# Side-chain edits in a minibinder against a Bacillota histidine kinase

The target was a histidine kinase from Bacillota.

Target sequence: MKELALHILDILHNSITAGATLVEVTVVEDTMEDVLEFSITDNGKGMSPEFVQKVIDPFTTSRTTRKVGLGIPLLKQAAEECGGGLSVESEVGVGTTVTARFVHSHIDRQPLGDMAETMHGVMTSFENVDFVYTHTVDGNTFSMDTREIKKILGGVPLNAPEVLLWLLEYLRDGENSVQIGGCSI

Starting minibinder: QPLSPEQRFEIYRRAFKVLARQYRKEGGKASDETVEALIREARENAKDPKGKTFKDYYKILKAQ

Predicted structure:
Amino acid sequence: MKELALHILDILHNSITAGATLVEVTVVEDTMEDVLEFSITDNGKGMSPEFVQKVIDPFTTSRTTRKVGLGIPLLKQAAEECGGGLSVESEVGVGTTVTARFVHSHIDRQPLGDMAETMHGVMTSFENVDFVYTHTVDGNTFSMDTREIKKILGGVPLNAPEVLLWLLEYLRDGENSVQIGGCSI
Amino acid sequence: QPLSPEQRFEIYRRAFKVLARQYRKEGGKASDETVEALIREARENAKDPKGKTFKDYYKILKAQ
Repeated sequence: MKELALHILDILHNSITAGATLVEVTVVEDTMEDVLEFSITDNGKGMSPEFVQKVIDPFTTSRTTRKVGLGIPLLKQAAEECGGGLSVESEVGVGTTVTARFVHSHIDRQPLGDMAETMHGVMTSFENVDFVYTHTVDGNTFSMDTREIKKILGGVPLNAPEVLLWLLEYLRDGENSVQIGGCSI
Repeated sequence: QPLSPEQRFEIYRRAFKVLARQYRKEGGKASDETVEALIREARENAKDPKGKTFKDYYKILKAQ
């Protein structure tokens, strides 16, 4: 993977495949503690404790675990190589949380990448799913909840031509507002 | 988490710019004065959580 956003996209697809109607993506960058951490929480069908162990372990990866746990072993390896790790918390009938942690300044850490483009893509492709995206960099936070956006749209879909462009611009401005070293101006 | 009135206004303002652009491409008549008037109304509308939606404003523009 060339960026962490591609790992996050794989985990988002797992949530969609699990039948989630709400997916929460949280990215936290703390330069004082030297941590980059993200989590993806869904309300999909969930996994048994036995199945969680199978999707985490790259040695026991099968066709079934790849279909449900797309990219989890690769993300776990990427996090561990960067001084961090991955955890999966899941309960059948409740949902799943995948958390990955990295040493923020680690020389081998992939860049976070284009989270605005990543979130724009899933929000407009899976309109019957709601997404909450929160990105915090030290003291700066950007948050977006598609449920709030949909209330303002009044029934106009997120993939309508008149919405697609400004939604992407909104996400990009949000990402710019939290970047270390400040926003434009 | 509910949006502040300022956050709501910025969403309406961005949406109006795209809306007016799209409407003009479809052959609609939307003068700059009309768009500016709708943006001014949107600032007051953003203070009302039960105010007009983007769909409502699109209908108003198409009725021009």

However plausible they seem, all structures and binding effects described here were computed rather than measured.

## 1. Y23L

Once Y23L was made in the binder's first helix, the predicted interaction with the target was undermined. The edit replaced an aromatic side chain with a smaller aliphatic one. Neither version could be placed reliably on the target, so contacts offered no explanation. The starting design remained the template, meaning the best design so far and the basis for the next variant.

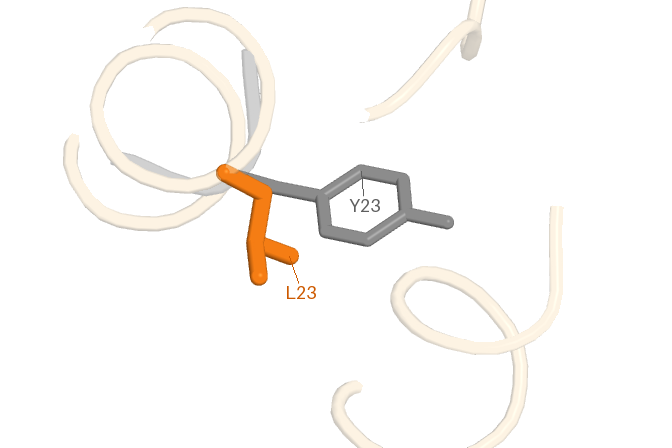
Y23L, with the old binder laid onto the new pose and the old side chain in gray, the new in orange, and no target residue (blue in these close-ups) near enough to draw. In every panel, a dashed line is a polar contact in that particular model; the discussion ignores those that don't recur across predictions.

## 2. I11M and K55N

The I11M and K55N variant was thought to leave the binder less able to bind the target. It put a flexible methionine in the first helix and removed a positive charge from the third. Its position on the target was as uncertain as the template's, and both edits were dropped.

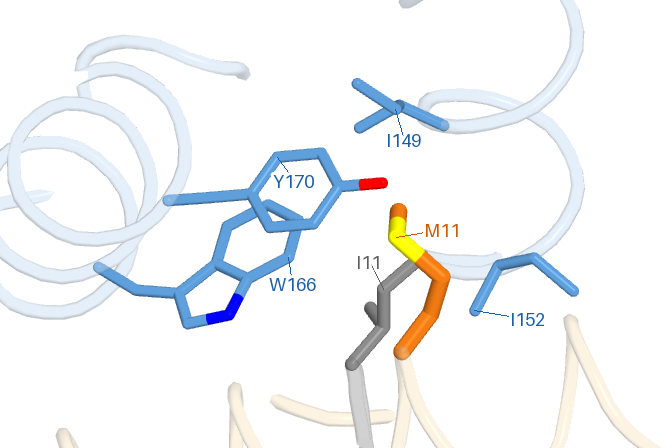
I11M with target residues I149, I152, W166 and Y170.

## 3. R14A and V18M

Under R14A and V18M, predicted affinity for the target went down. These edits, a turn apart in the first helix, removed a long charged side chain and lengthened a hydrophobic one. Again there was no dependable binding arrangement to interpret, and the template stayed unchanged.

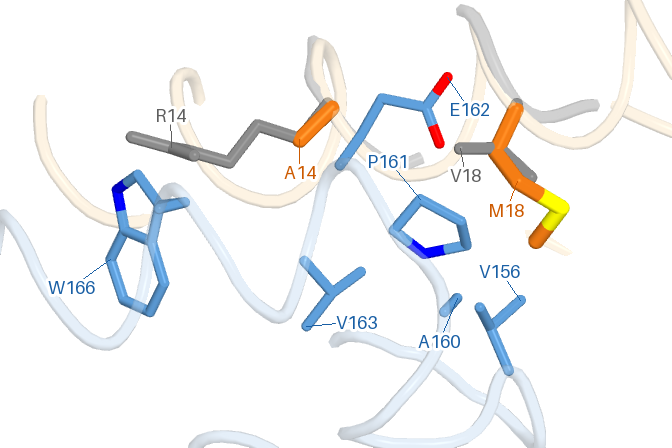
V18M and R14A, with the old binder laid onto the new pose, near target residues V156, A160, P161, E162, V163 and W166.

## 4. Y58M

Once Y58M was made in the third helix, the modelled interaction was strengthened. The binder now took up a well-defined position, with M58 resting against target E162. Methionine is slimmer and more flexible than tyrosine, and may have fitted more easily along the nonpolar stem of that glutamate. This variant became the template.

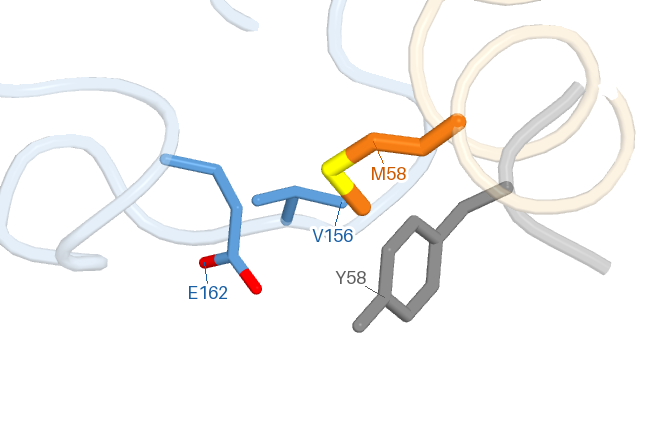
Y58M with target residues V156 and E162.

## 5. R21F and K55T

With R21F and K55T, the binder was expected to be far less able to bind. In the template, R21 of the first helix formed a salt bridge with target E169, and K55 of the third lay against target V156. Phenylalanine cannot pair with a carboxylate, and threonine lacks the reach of lysine. Either change might explain why the variant had no settled placement, and neither was kept.

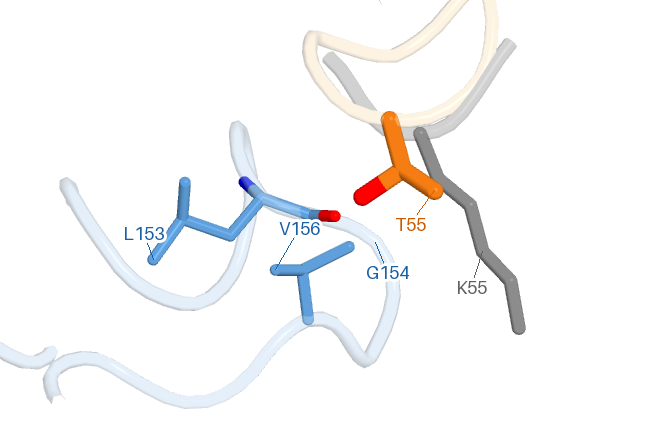
K55T, with the variant laid onto the template's pose, near target residues L153, G154 and V156.

## 6. A15I

Under A15I, computed affinity fell. The template's A15, in the first helix, sat against target W166, whereas the variant could not be positioned with confidence. A methyl group lets a helix approach a tryptophan ring closely, and the branched isoleucine probably crowded that approach. Alanine was retained.

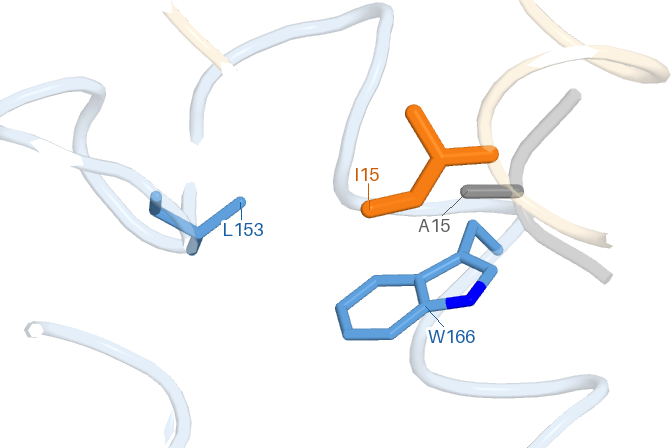
A15I with target residues L153 and W166.

## 7. I11L and M58L

Once I11L and M58L were made, the predicted interaction was severely undermined. Binder I11 had nestled among target I152, W166 and Y170, and M58 had met target E162, but the variant lacked a reliable binding arrangement. Both edits preserved hydrophobicity while changing shape, which suggested that shape mattered at one site or both. The pair was discarded.

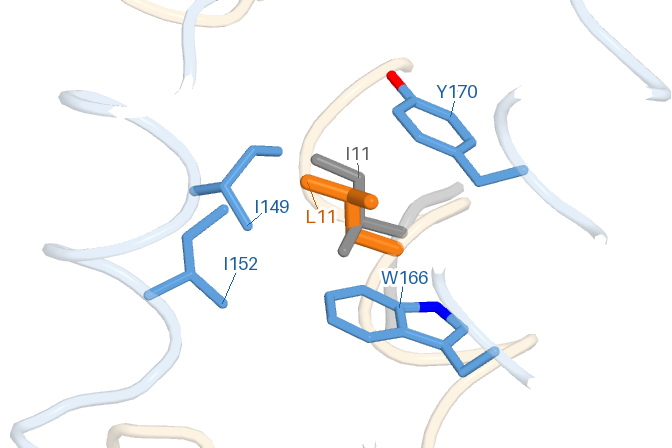
I11L with target residues I149, I152, W166 and Y170.

## 8. I11L and D56E

The I11L and D56E variant was thought to bind the target less well than the template. D56, in the binder's third helix, had made no persistent contact with the target, while I11 had touched I152, W166 and Y170. The variant's placement was uncertain. Since a residue can also act through the binder's own fold, the loss could not be assigned to either edit, and both were set aside.

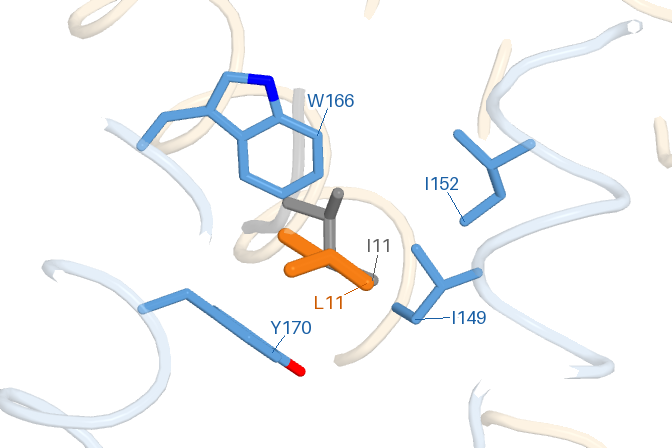
I11L, with the variant laid onto the template's pose, near target residues I149, I152, W166 and Y170.

## 9. R14Q

Under R14Q, predicted affinity held roughly steady. R14, in the first helix, had lain against target Y170 and D173 and formed a salt bridge with the latter. Glutamine kept the Y170 contact and offered D173 a hydrogen bond instead. A neutral donor therefore appeared sufficient here, but with no clear gain the template kept its arginine.

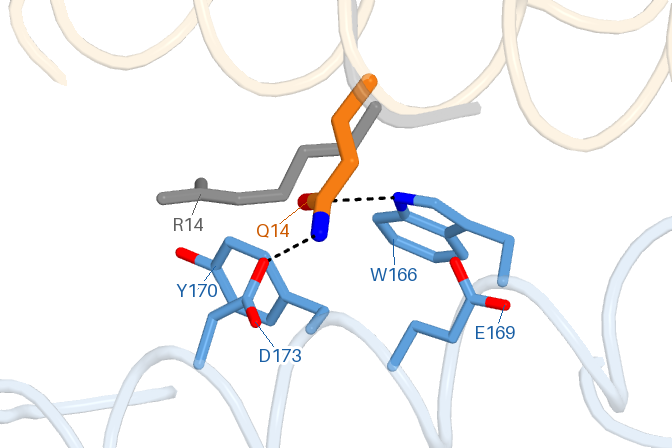
R14Q with target residues W166, E169, Y170 and D173.

## 10. R8F

Once R8F was made in the first helix, the modelled interaction was greatly weakened. R8 had leaned on target I152, and the variant had no dependable position. Although phenylalanine might seem a natural partner for isoleucine, its rigid ring may not have reproduced the fit of arginine's flexible chain, whose charged tip can stay in water. The edit was rejected.

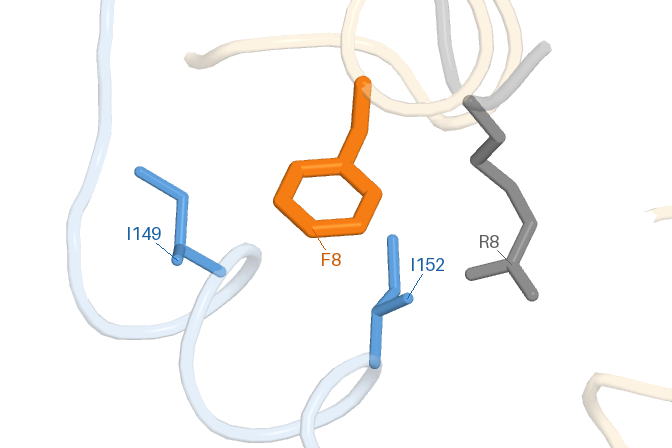
R8F with target residues I149 and I152.

## 11. R14E

The R14E variant was expected to be less able to bind the target. It reversed the charge of the side chain that had paired with target D173 and touched Y170, and the binder's placement became uncertain. Because the similarly sized glutamine had been tolerated, repulsion from D173 and the loss of a hydrogen-bond donor were the likely causes. R14 stayed.

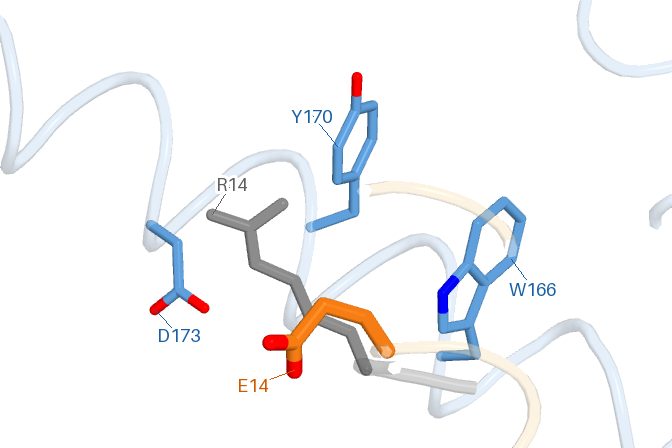
R14E with target residues W166, Y170 and D173.

## 12. K62E

Under K62E, computed affinity was essentially unchanged. K62, in the third helix, had formed a salt bridge with target E162, and the edit left two negative charges close together. Meanwhile, binder F54 gained contacts with target V156 and E162. These may have offset the repulsion, or the bridge may have contributed little to begin with. The edit was not carried forward.

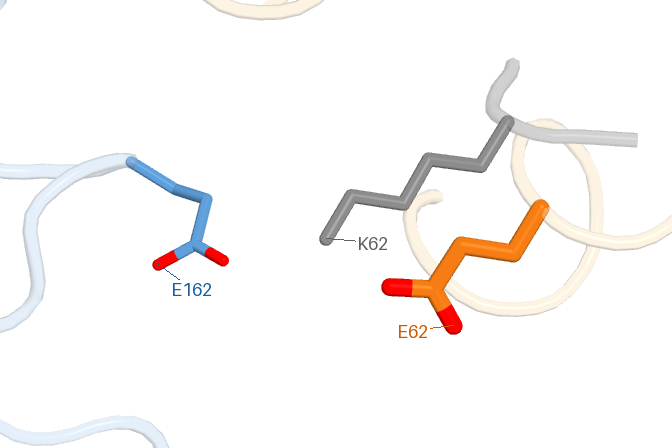
K62E with target residue E162.

## 13. R8N and A15L

Once R8N and A15L were made, the predicted interaction was sharply undermined. The template's contacts of R8 with target I152 and of A15 with target W166 gave way to an unresolved placement. Asparagine offers little nonpolar surface, and leucine adds bulk beside the tryptophan. The result agreed with the earlier single edits at both positions, though it could not separate their effects. Neither was adopted.

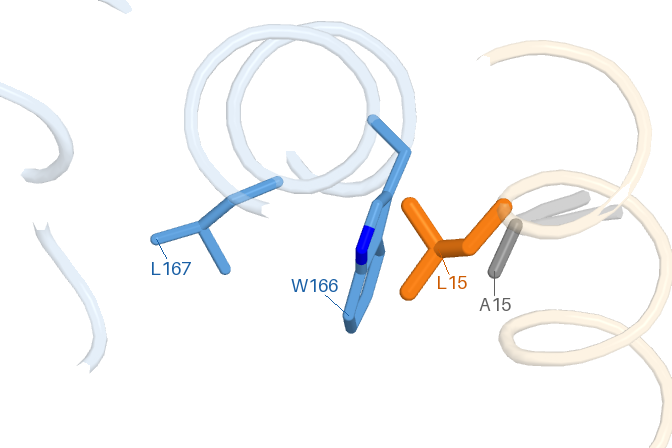
A15L, with the variant laid onto the template's pose, near target residues W166 and L167.

## 14. V18I and K62F

The V18I and K62F variant was thought to leave the binder much less able to bind. V18 had fitted against target L165 and W166, and K62 had paired with target E162, but the variant could not be placed reliably. As K62E had removed that salt bridge without evident cost, added bulk at one position or both seemed the likelier cause. The template was retained.

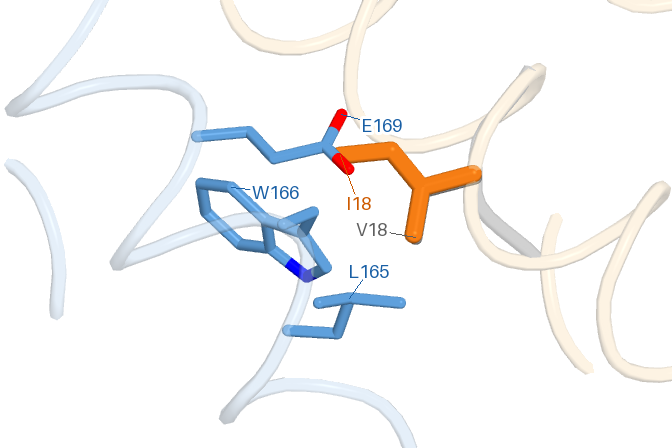
V18I, with the variant laid onto the template's pose, near target residues L165, W166 and E169.

## 15. L3Y and Q22N

Under L3Y and Q22N, predicted affinity stayed about level. L3, in the binder's opening loop, had touched target E148 and I152. Tyrosine instead met D145, E148 and I149, donating or accepting a hydrogen bond at the D145 backbone and forming another from its own backbone to E148. Residue 22, in the first helix, only grazed target P161 and E162 in either form.

Elsewhere, binder K55 gained a backbone hydrogen bond with target L153, while binder V18 lost contact with target L165. The new polar contacts brought no evident net benefit, and neither edit was kept.

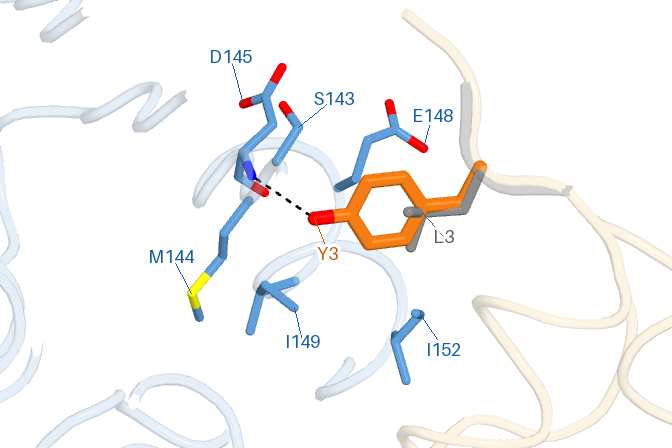
L3Y with target residues S143, M144, D145, E148, I149 and I152.

## 16. I11L and F16V

Once I11L and F16V were made, the modelled interaction was greatly strengthened. L11 kept the contacts with target I152, W166 and Y170, reached I149 as well, and formed a hydrogen bond from its backbone to W166. Binder F54 also gained contacts with target E162 and V163. Residue 16, in the first helix, had no lasting target contact before or after.

Leucine may have filled this hydrophobic site more fully, yet I11L had fared poorly alongside M58L or D56E. The smaller V16 might have helped indirectly by changing how the binder's helices fitted together. Neither edit was tested alone, so the gain belonged to the pair, which entered the template.

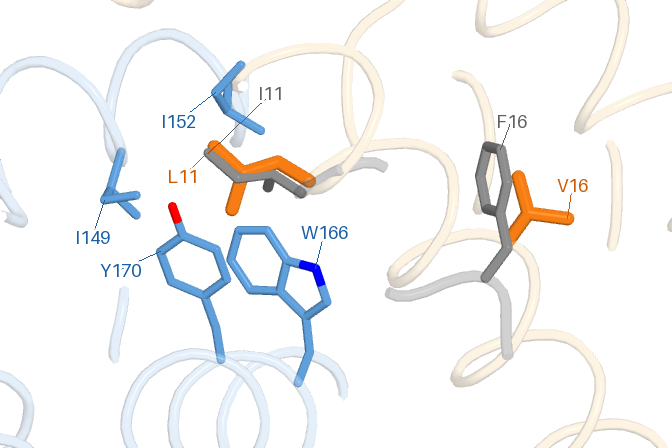
I11L and F16V with target residues I149, I152, W166 and Y170.

## The resulting design

The best design combined Y58M, I11L and F16V. It was predicted to bind far better than the starting design, with a confidently modelled interface.

Final sequence: QPLSPEQRFELYRRAVKVLARQYRKEGGKASDETVEALIREARENAKDPKGKTFKDYMKILKAQ

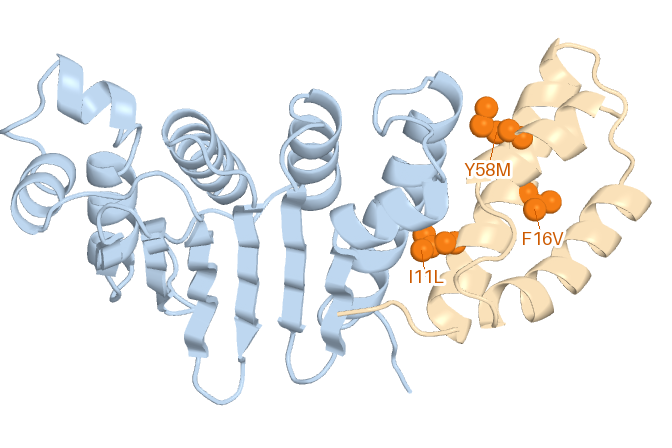
The whole final complex, with the target in pale blue, the binder in pale orange and the side chains that differ from the start as orange spheres.

## What the target wants from a binder

The predictions favored close hydrophobic packing around target W166 and I152. In the binder's first helix, L11 lay among I149, I152, W166 and Y170, with leucine favored when accompanied by V16. A small A15 and a compact V18 also met W166, while R8 and Y12 covered I152 and L19 reached E162. In the third helix, F54 touched L153, E162, V163 and W166 and shared a backbone hydrogen bond with I152, although it was never varied. The long, flexible K55 and M58 lay against V156, with M58 also meeting E162.

Along the target's acidic edge, the models favored a hydrogen-bond donor at binder position 14, either arginine or glutamine, facing D173. R21 paired with E169, though its contribution was never isolated. The charge at position 62 appeared to matter little, and positions 3 and 22 tolerated a joint change.

The clearest things to avoid, by these predictions, were added bulk at position 15, phenylalanine at 8, a negative charge at 14 and tyrosine in place of methionine at 58. The paired edits R21F with K55T, V18I with K62F, R8N with A15L, and I11L with M58L were also strongly disfavored. Overall, the predictions favored side chains shaped to fit the site over those that were merely larger or more hydrophobic.